User: The target is large ribosomal subunit protein eL20, or possibly one domain of it: MQAYRVLGSFPNGKNIQEFTMDVVASDEADARHRVESNFGSRHRVSRRFVNIASIEVIDPSDSKEPKVISAFRGDTSPSAAVATESSAASEEE

The starting design is an 87-residue minibinder: MSRNERIYREILEAYRYRRYKLEQARREFRRLPRRERRKIRQEIYNIYYNFEFNAYEYLDDIPDDPRLRREIRRKMRIIRRLVRRIL

The two are predicted to dock like this:
């Protein structure tokens, strides 16, 4: 699971609307699918008209979206927490 | 904290941020020359689509919580109305 920054565009009347979306996805294909599906099902923009210019992995902390930030912060792995605690304990000795 | 409580907090934070950004965009829209309004319109639409995208992903995560789904849809309507008032 990684954070992706998806840049793209779609036709909106006579204009081309550009967008930037930060999403949490398992891989690049999943990120593309989530963005295309949302526009197709929710905004009545056919997937073939959604143009995705780039999909790049980003640091979740560079995102302003709470869903993205929380996905990598709020669900702390027990293994990660144990490793951090063990390292701190060793250094204190 | 339960998953649904976390989702509620996340959507509320996203809503407050987007509402704040839209209010700022409204003020700047009124101050800008007509030729400079195209960029602010693009930004306003980007704010709208980002909120709608995240709201729909939350709705997909909570198919069986009708009260939380109603709150999310209410916030979506508020954001949509704000965008219409600015544009």
């Amino acid at each position: 699971m990684q954070a992706y920054r998806v840049l793209g565009s779609f036709p909106n009347g006579k204009n081309i609307q550009e967008f930037t979306m930060d999403v949490v996805a398992s891989d690049e294909a999943d990120a593309r699918h989530r963005v295309e599906s949302n526009f197709g099902s929710r905004h009545r923009v056919s997937r073939r008209f959604v143009n995705i210019a780039s999909i790049e992995v980003i640091d979740p902390s560079d995102s302003k979206e709470p869903k993205v930030i929380s996905a990598f912060r709020g669900d702390t792995s027990p293994s990660a927490a144990v490793a951090t605690e063990s390292s701190a304990a060793s250094e204190e000795e | 904290m339960s998953r649904n409580e976390r989702i509620y907090r996340e959507i509320l934070e996203a809503y407050r941020y987007r509402r704040y950004k839209l209010e700022q965009a409204r003020r700047e829209f009124r101050r800008l020359p007509r030729r400079e309004r195209r960029k602010i319109r693009q930004e306003i639409y980007n704010i709208y689509y980002n909120f709608e995208f995240n709201a729909y992903e939350y709705l997909d995560d909570i198919p069986d919580d009708p009260r939380l789904r109603r709150e999310i849809r209410r916030k979506m309507r508020i954001i949509r109305r704000l965008v219409r008032r600015i544009l």

Where do they meet?

Expert: All the structures and binding outcomes discussed here are computed predictions, not measurements. The binder's second helix lies along the target's strand residues I16 to V23 and against a target helix bearing R34, N38, F39, R42 and H43. The binder's first helix meets a neighbouring target patch, K64 to S70.

User: What happens with E10Y, Q42S, Y45L and Y48R together?

Expert: This variant is far less likely to bind, by the model. Originally, the binder's E10 hydrogen-bonds to target S70, and Q42 to the target's Q17 and the backbone of I16 and E18. Binder Y45 rests on target Q17, while Y48 grazes target H43. The variant cannot be placed reliably, and no single replacement can be blamed.

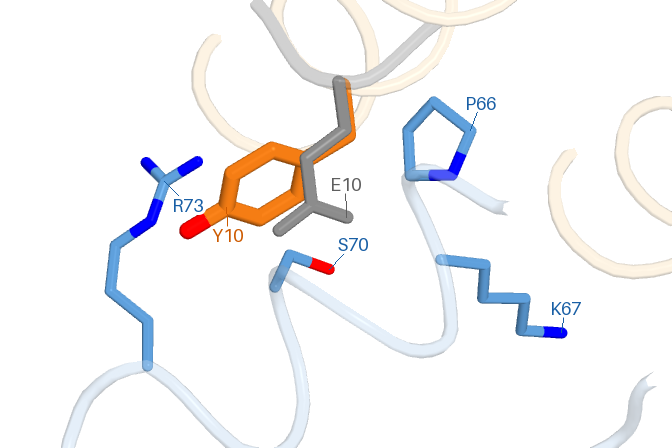
E10Y, with the old side chain gray, the new one orange, and target P66, K67, S70 and R73 blue. Only one of the repeated predictions is pictured each time, with dashes for its possible hydrogen bonds; the text goes by what most predictions agree on, which may be fewer bonds.

User: And Y56E alone?

Expert: Predicted affinity falls sharply. The tyrosine in helix 2 lies against target R42. Glutamate could in principle pair with arginine, yet no dependable binding arrangement emerges, suggesting that the ring's broad surface matters more than an opposite charge. The starting sequence remains the working design.

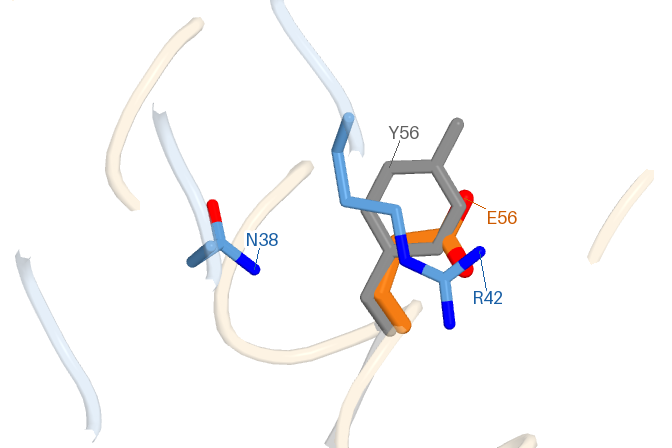
Y56E near target N38 and R42, with the variant overlaid on the earlier pose.

User: What does R18H do?

Expert: It ranks higher and becomes the working design. In helix 1, arginine's salt bridge to target E65 gives way to a histidine hydrogen bond. Binder E13 gains a salt bridge to target R73, and binder Y17 and N54 settle against target P66 and K67, though binder D61 loses its bridge to K67. The shorter side chain may let its neighbours fit better.

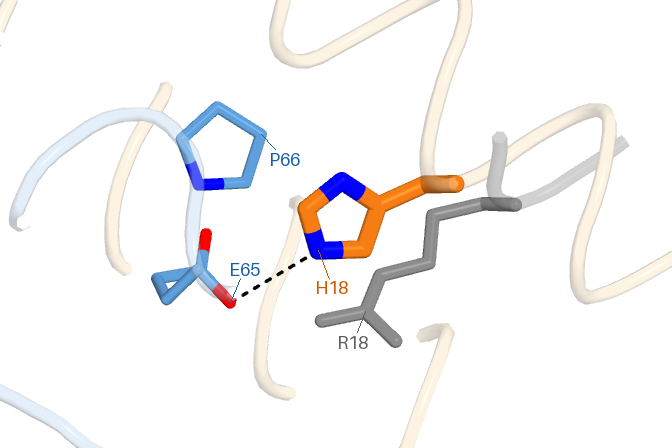
R18H beside target E65 and P66.

User: How about E10D, A14F, Y17I and Y48D?

Expert: The set is predicted to be strongly deleterious and is dropped. Binder positions 10, 17 and 48 lose their respective holds on the target's S70, K64 and P66, and H43. F14 touches target P66 as alanine does, but the binder shifts, and its Q42 loses some hydrogen bonding. Added bulk at 14 or shorter side chains elsewhere could be responsible.

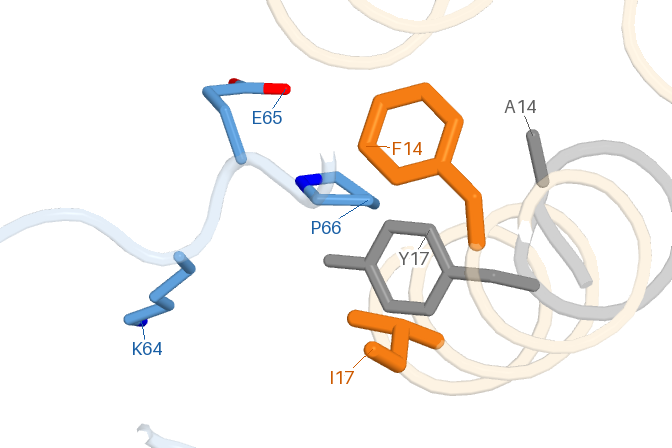
A14F and Y17I with target K64, E65 and P66.

User: What comes of pairing Y17A with E57D?

Expert: The pair ranks lower than the working design. Binder Y17 covers target K64 and P66, whereas alanine only brushes P66. In helix 2, D57 retains glutamate's salt bridges to target R34 and K67. The missing ring is therefore the likelier cause, though neither replacement is tested alone.

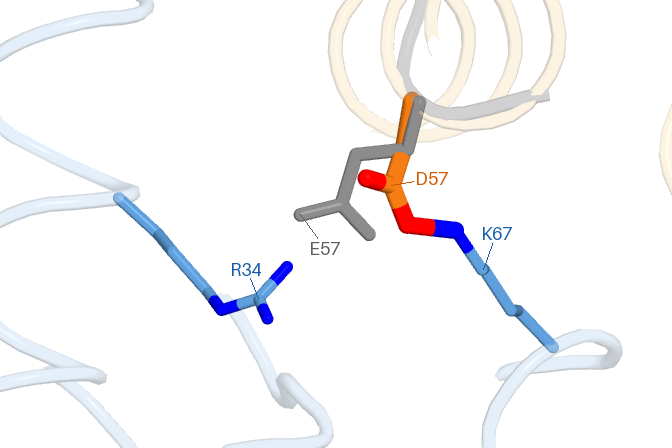
E57D with target R34 and K67.

User: What about M1Q, E13L, N54H and I78L?

Expert: Together they are predicted to boost binding, and all four join the working design. Like asparagine, H54 hydrogen-bonds to target E65 and touches K67, but it also lies against E65 and bonds to the target's D22 backbone. L13 trades a salt bridge with target R73 for nonpolar contact with P66. Target K67 gains a backbone hydrogen bond from binder Y58 and a salt bridge from D61, losing its bridge to E57. Binder positions 1 and 78 make no lasting target contact. H54 plausibly contributes, but the credit belongs to the group.

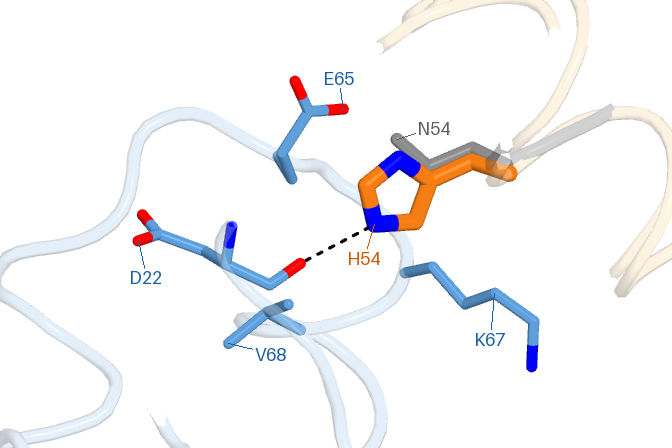
N54H among target D22, E65, K67 and V68, with the old binder overlaid on the new pose.

User: How do N50T and H54F fare?

Expert: They rank far lower. Binder N50 hydrogen-bonds to the target's T20 backbone and rests on M21, while threonine hardly reaches either. F54 still lies against target E65 and K67 but lacks histidine's hydrogen-bonding nitrogens. Losing these polar links from the middle of helix 2 probably explains the fall.

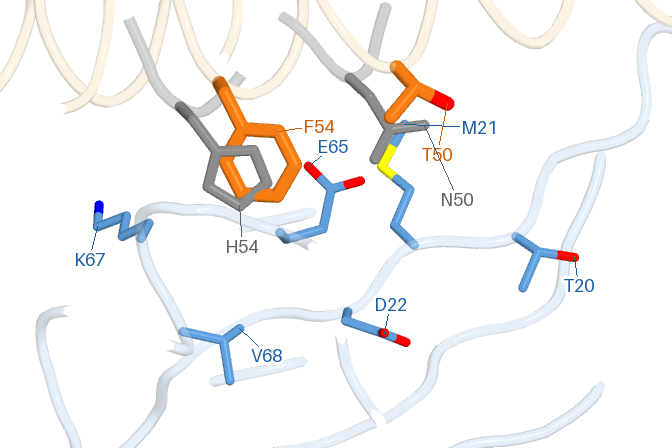
N50T and H54F near target T20, M21, D22, E65 and K67.

User: And H54W by itself?

Expert: It is predicted to diminish binding greatly, so H54 stays. Tryptophan keeps contact with target K67 but loses the hydrogen bonds to D22 and E65. Taken with the phenylalanine variant, this suggests that the position needs a compact polar side chain.

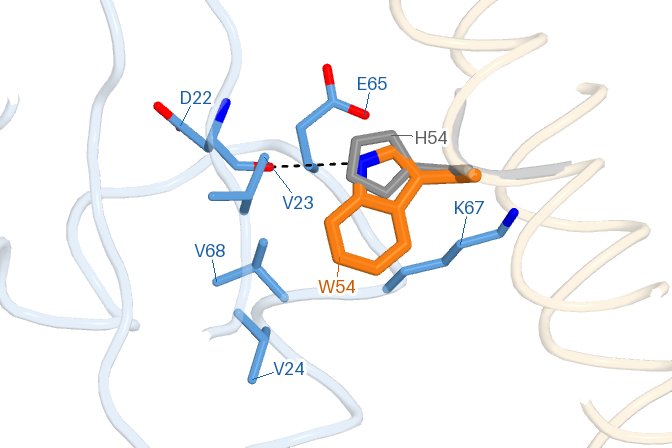
H54W among target D22, V23, V24, E65 and K67.

User: What is the effect of Y58Q?

Expert: Predicted affinity falls. This helix 2 tyrosine leans on target K67 and hydrogen-bonds to its backbone, while glutamine makes no persistent contact. Binder H54 also loses its bond to target D22, so the ring may help seat this stretch of helix.

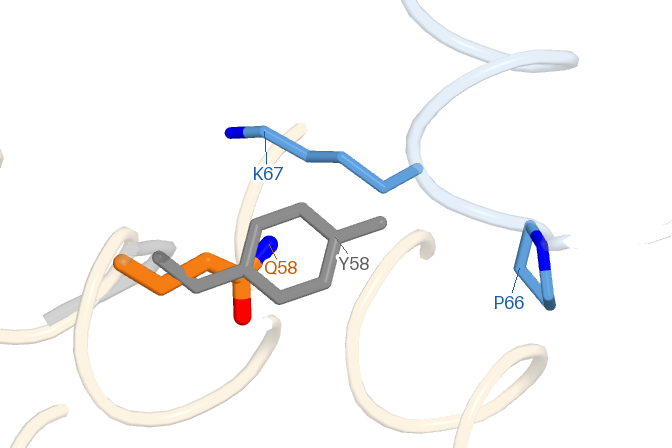
Y58Q beside target P66 and K67.

User: What about R9F?

Expert: It is predicted to be neutral and is not carried forward. Neither arginine nor phenylalanine at this helix 1 position steadily engages the target.

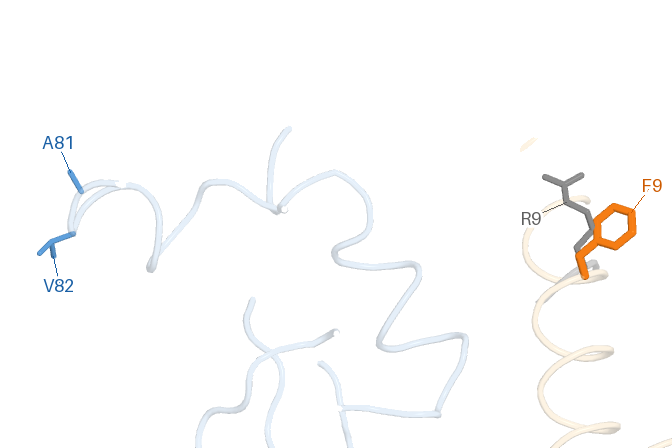
R9F with target A81 and V82.

User: What happens with L13Q and F53V?

Expert: By the model, this variant is much less likely to bind. Binder F53 nestles between the target's strand and helix, touching M21, V23, R34, V35 and N38. Valine reaches only M21 and N38. Binder Q13 merely skims target P66, where leucine rests, and the whole binder shifts. An underfilled pocket is a reasonable explanation, though L13Q may contribute.

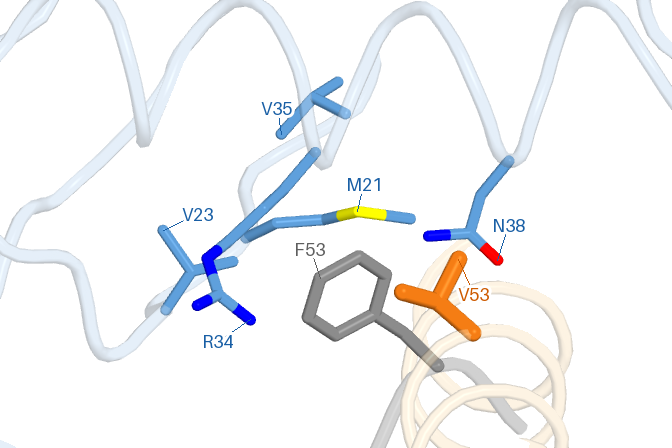
F53V among target M21, V23, R34, V35 and N38.

User: How does E23L compare?

Expert: It ranks about level with the working design, which keeps its glutamate. This helix 1 position has no regular partner on the target with either side chain, which may be why exchanging a charge for a nonpolar group matters so little.

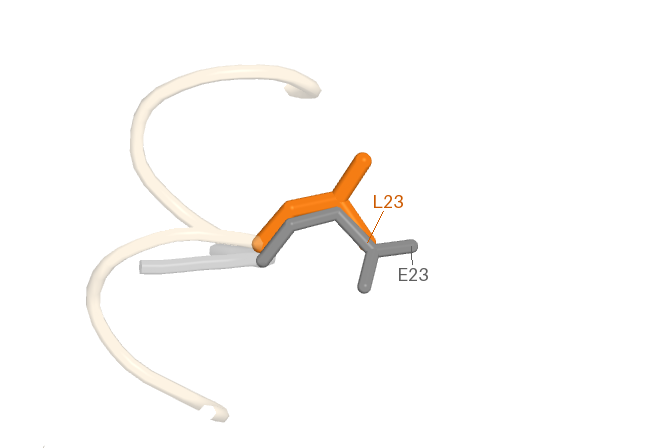
E23L, with no target residue close enough to be drawn.

User: What does E71V do?

Expert: Predicted affinity is essentially unchanged, and the replacement is not kept. Binder position 71 sits in helix 3, where neither glutamate nor valine makes lasting contact with the target.

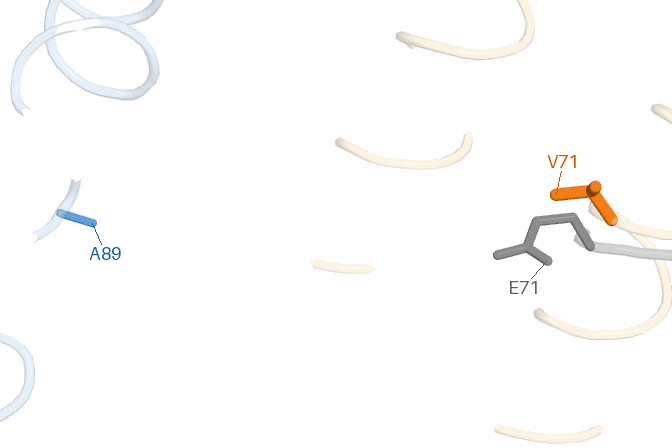
E71V with target A89.

User: And F53L with L78N?

Expert: Predicted affinity drops steeply. Leucine, like valine, keeps target M21 and N38 but misses V23, R34 and V35, hinting that hydrophobicity without the ring's reach is insufficient. Position 78 in helix 3 has no stable target contact either way, but a polar asparagine could disturb the binder's own fold.

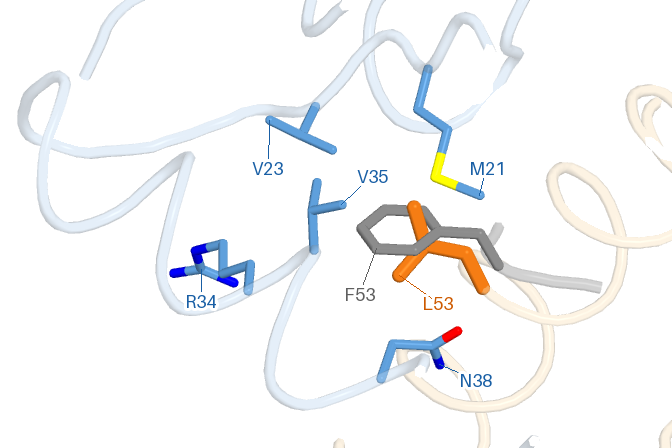
F53L with target M21, V23, R34, V35 and N38.

User: How does the combination of R16N, N46Y, F53H and E57Y do?

Expert: It ranks far below the working design. There, binder N46 hydrogen-bonds to the target's T20 backbone, F53 fills its pocket, E57 pairs with target R34, and R16 has no regular target partner. The variant's placement is too uncertain to describe new contacts. Altering several helix 2 anchors at once is the probable cause.

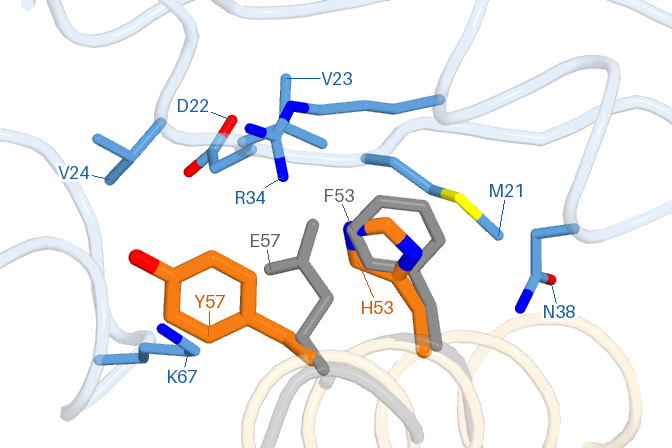
F53H and E57Y near target M21, V23, R34, N38 and K67, with the variant overlaid on the earlier pose.

User: What comes of I11F with P33S?

Expert: The pair is predicted to be beneficial, and both enter the working design. Neither binder position, 11 in helix 1 or 33 in a loop, steadily touches the target before or after. Elsewhere, binder Y17 regains target P66 as L13 lets go of it, and binder E10 and Y58 lose their hydrogen bonds to target S70 and K67. These contacts do not explain the gain, which might arise within the binder's own fold.

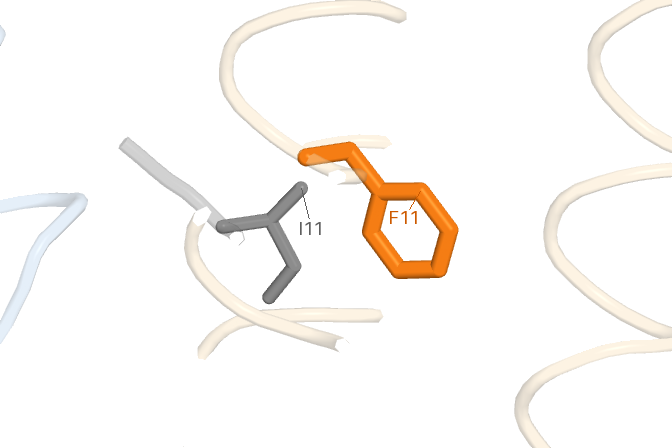
I11F, with no target residue near enough to appear.

User: Which design comes out best overall, and what does this target want from a binder?

Expert: The best carries M1Q, I11F, E13L, R18H, P33S, N54H and I78L. It ranks far higher than the start, with a confidently predicted interface. Its sequence is: QSRNERIYREFLLAYRYHRYKLEQARREFRRLSRRERRKIRQEIYNIYYNFEFHAYEYLDDIPDDPRLRREIRRKMRLIRRLVRRIL

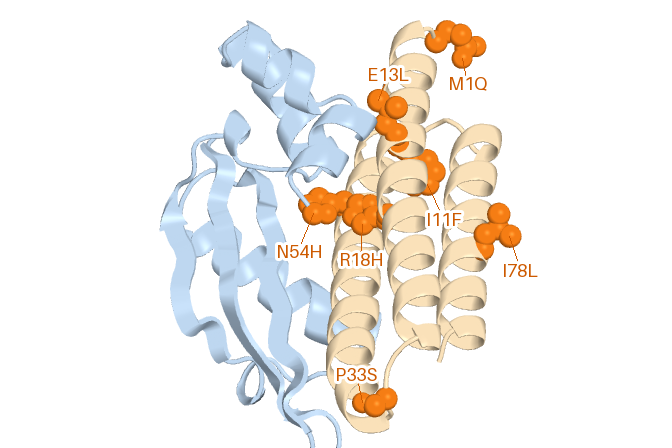
The whole final complex, with the target pale blue, the binder pale orange, and side chains that differ from the start as orange spheres.

The predictions favor an interface carried by the binder's helix 2. Its amide side chains Q42, N46 and N50 hydrogen-bond to the backbone of the target's strand, and a compact, polar H54 links target D22 and E65. Aromatic rings supply the broad contacts: binder F53 fills the pocket around target M21, V23 and V35, binder Y49 meets target F10 and F39, and binder Y56 and Y58 lie against target R42 and K67. Acidic side chains at binder positions 57 and 61 pair with target R34 and K67. On helix 1, the predictions favor histidine over arginine at 18, facing target E65, and probably a ring at 17 over target K64 and P66.

They argue against a bulky ring at 54, glutamate at 56 and glutamine at 58. Smaller aliphatic side chains at 53 and removal of the strand-binding amides also look unfavorable, though that evidence comes only from combined replacements.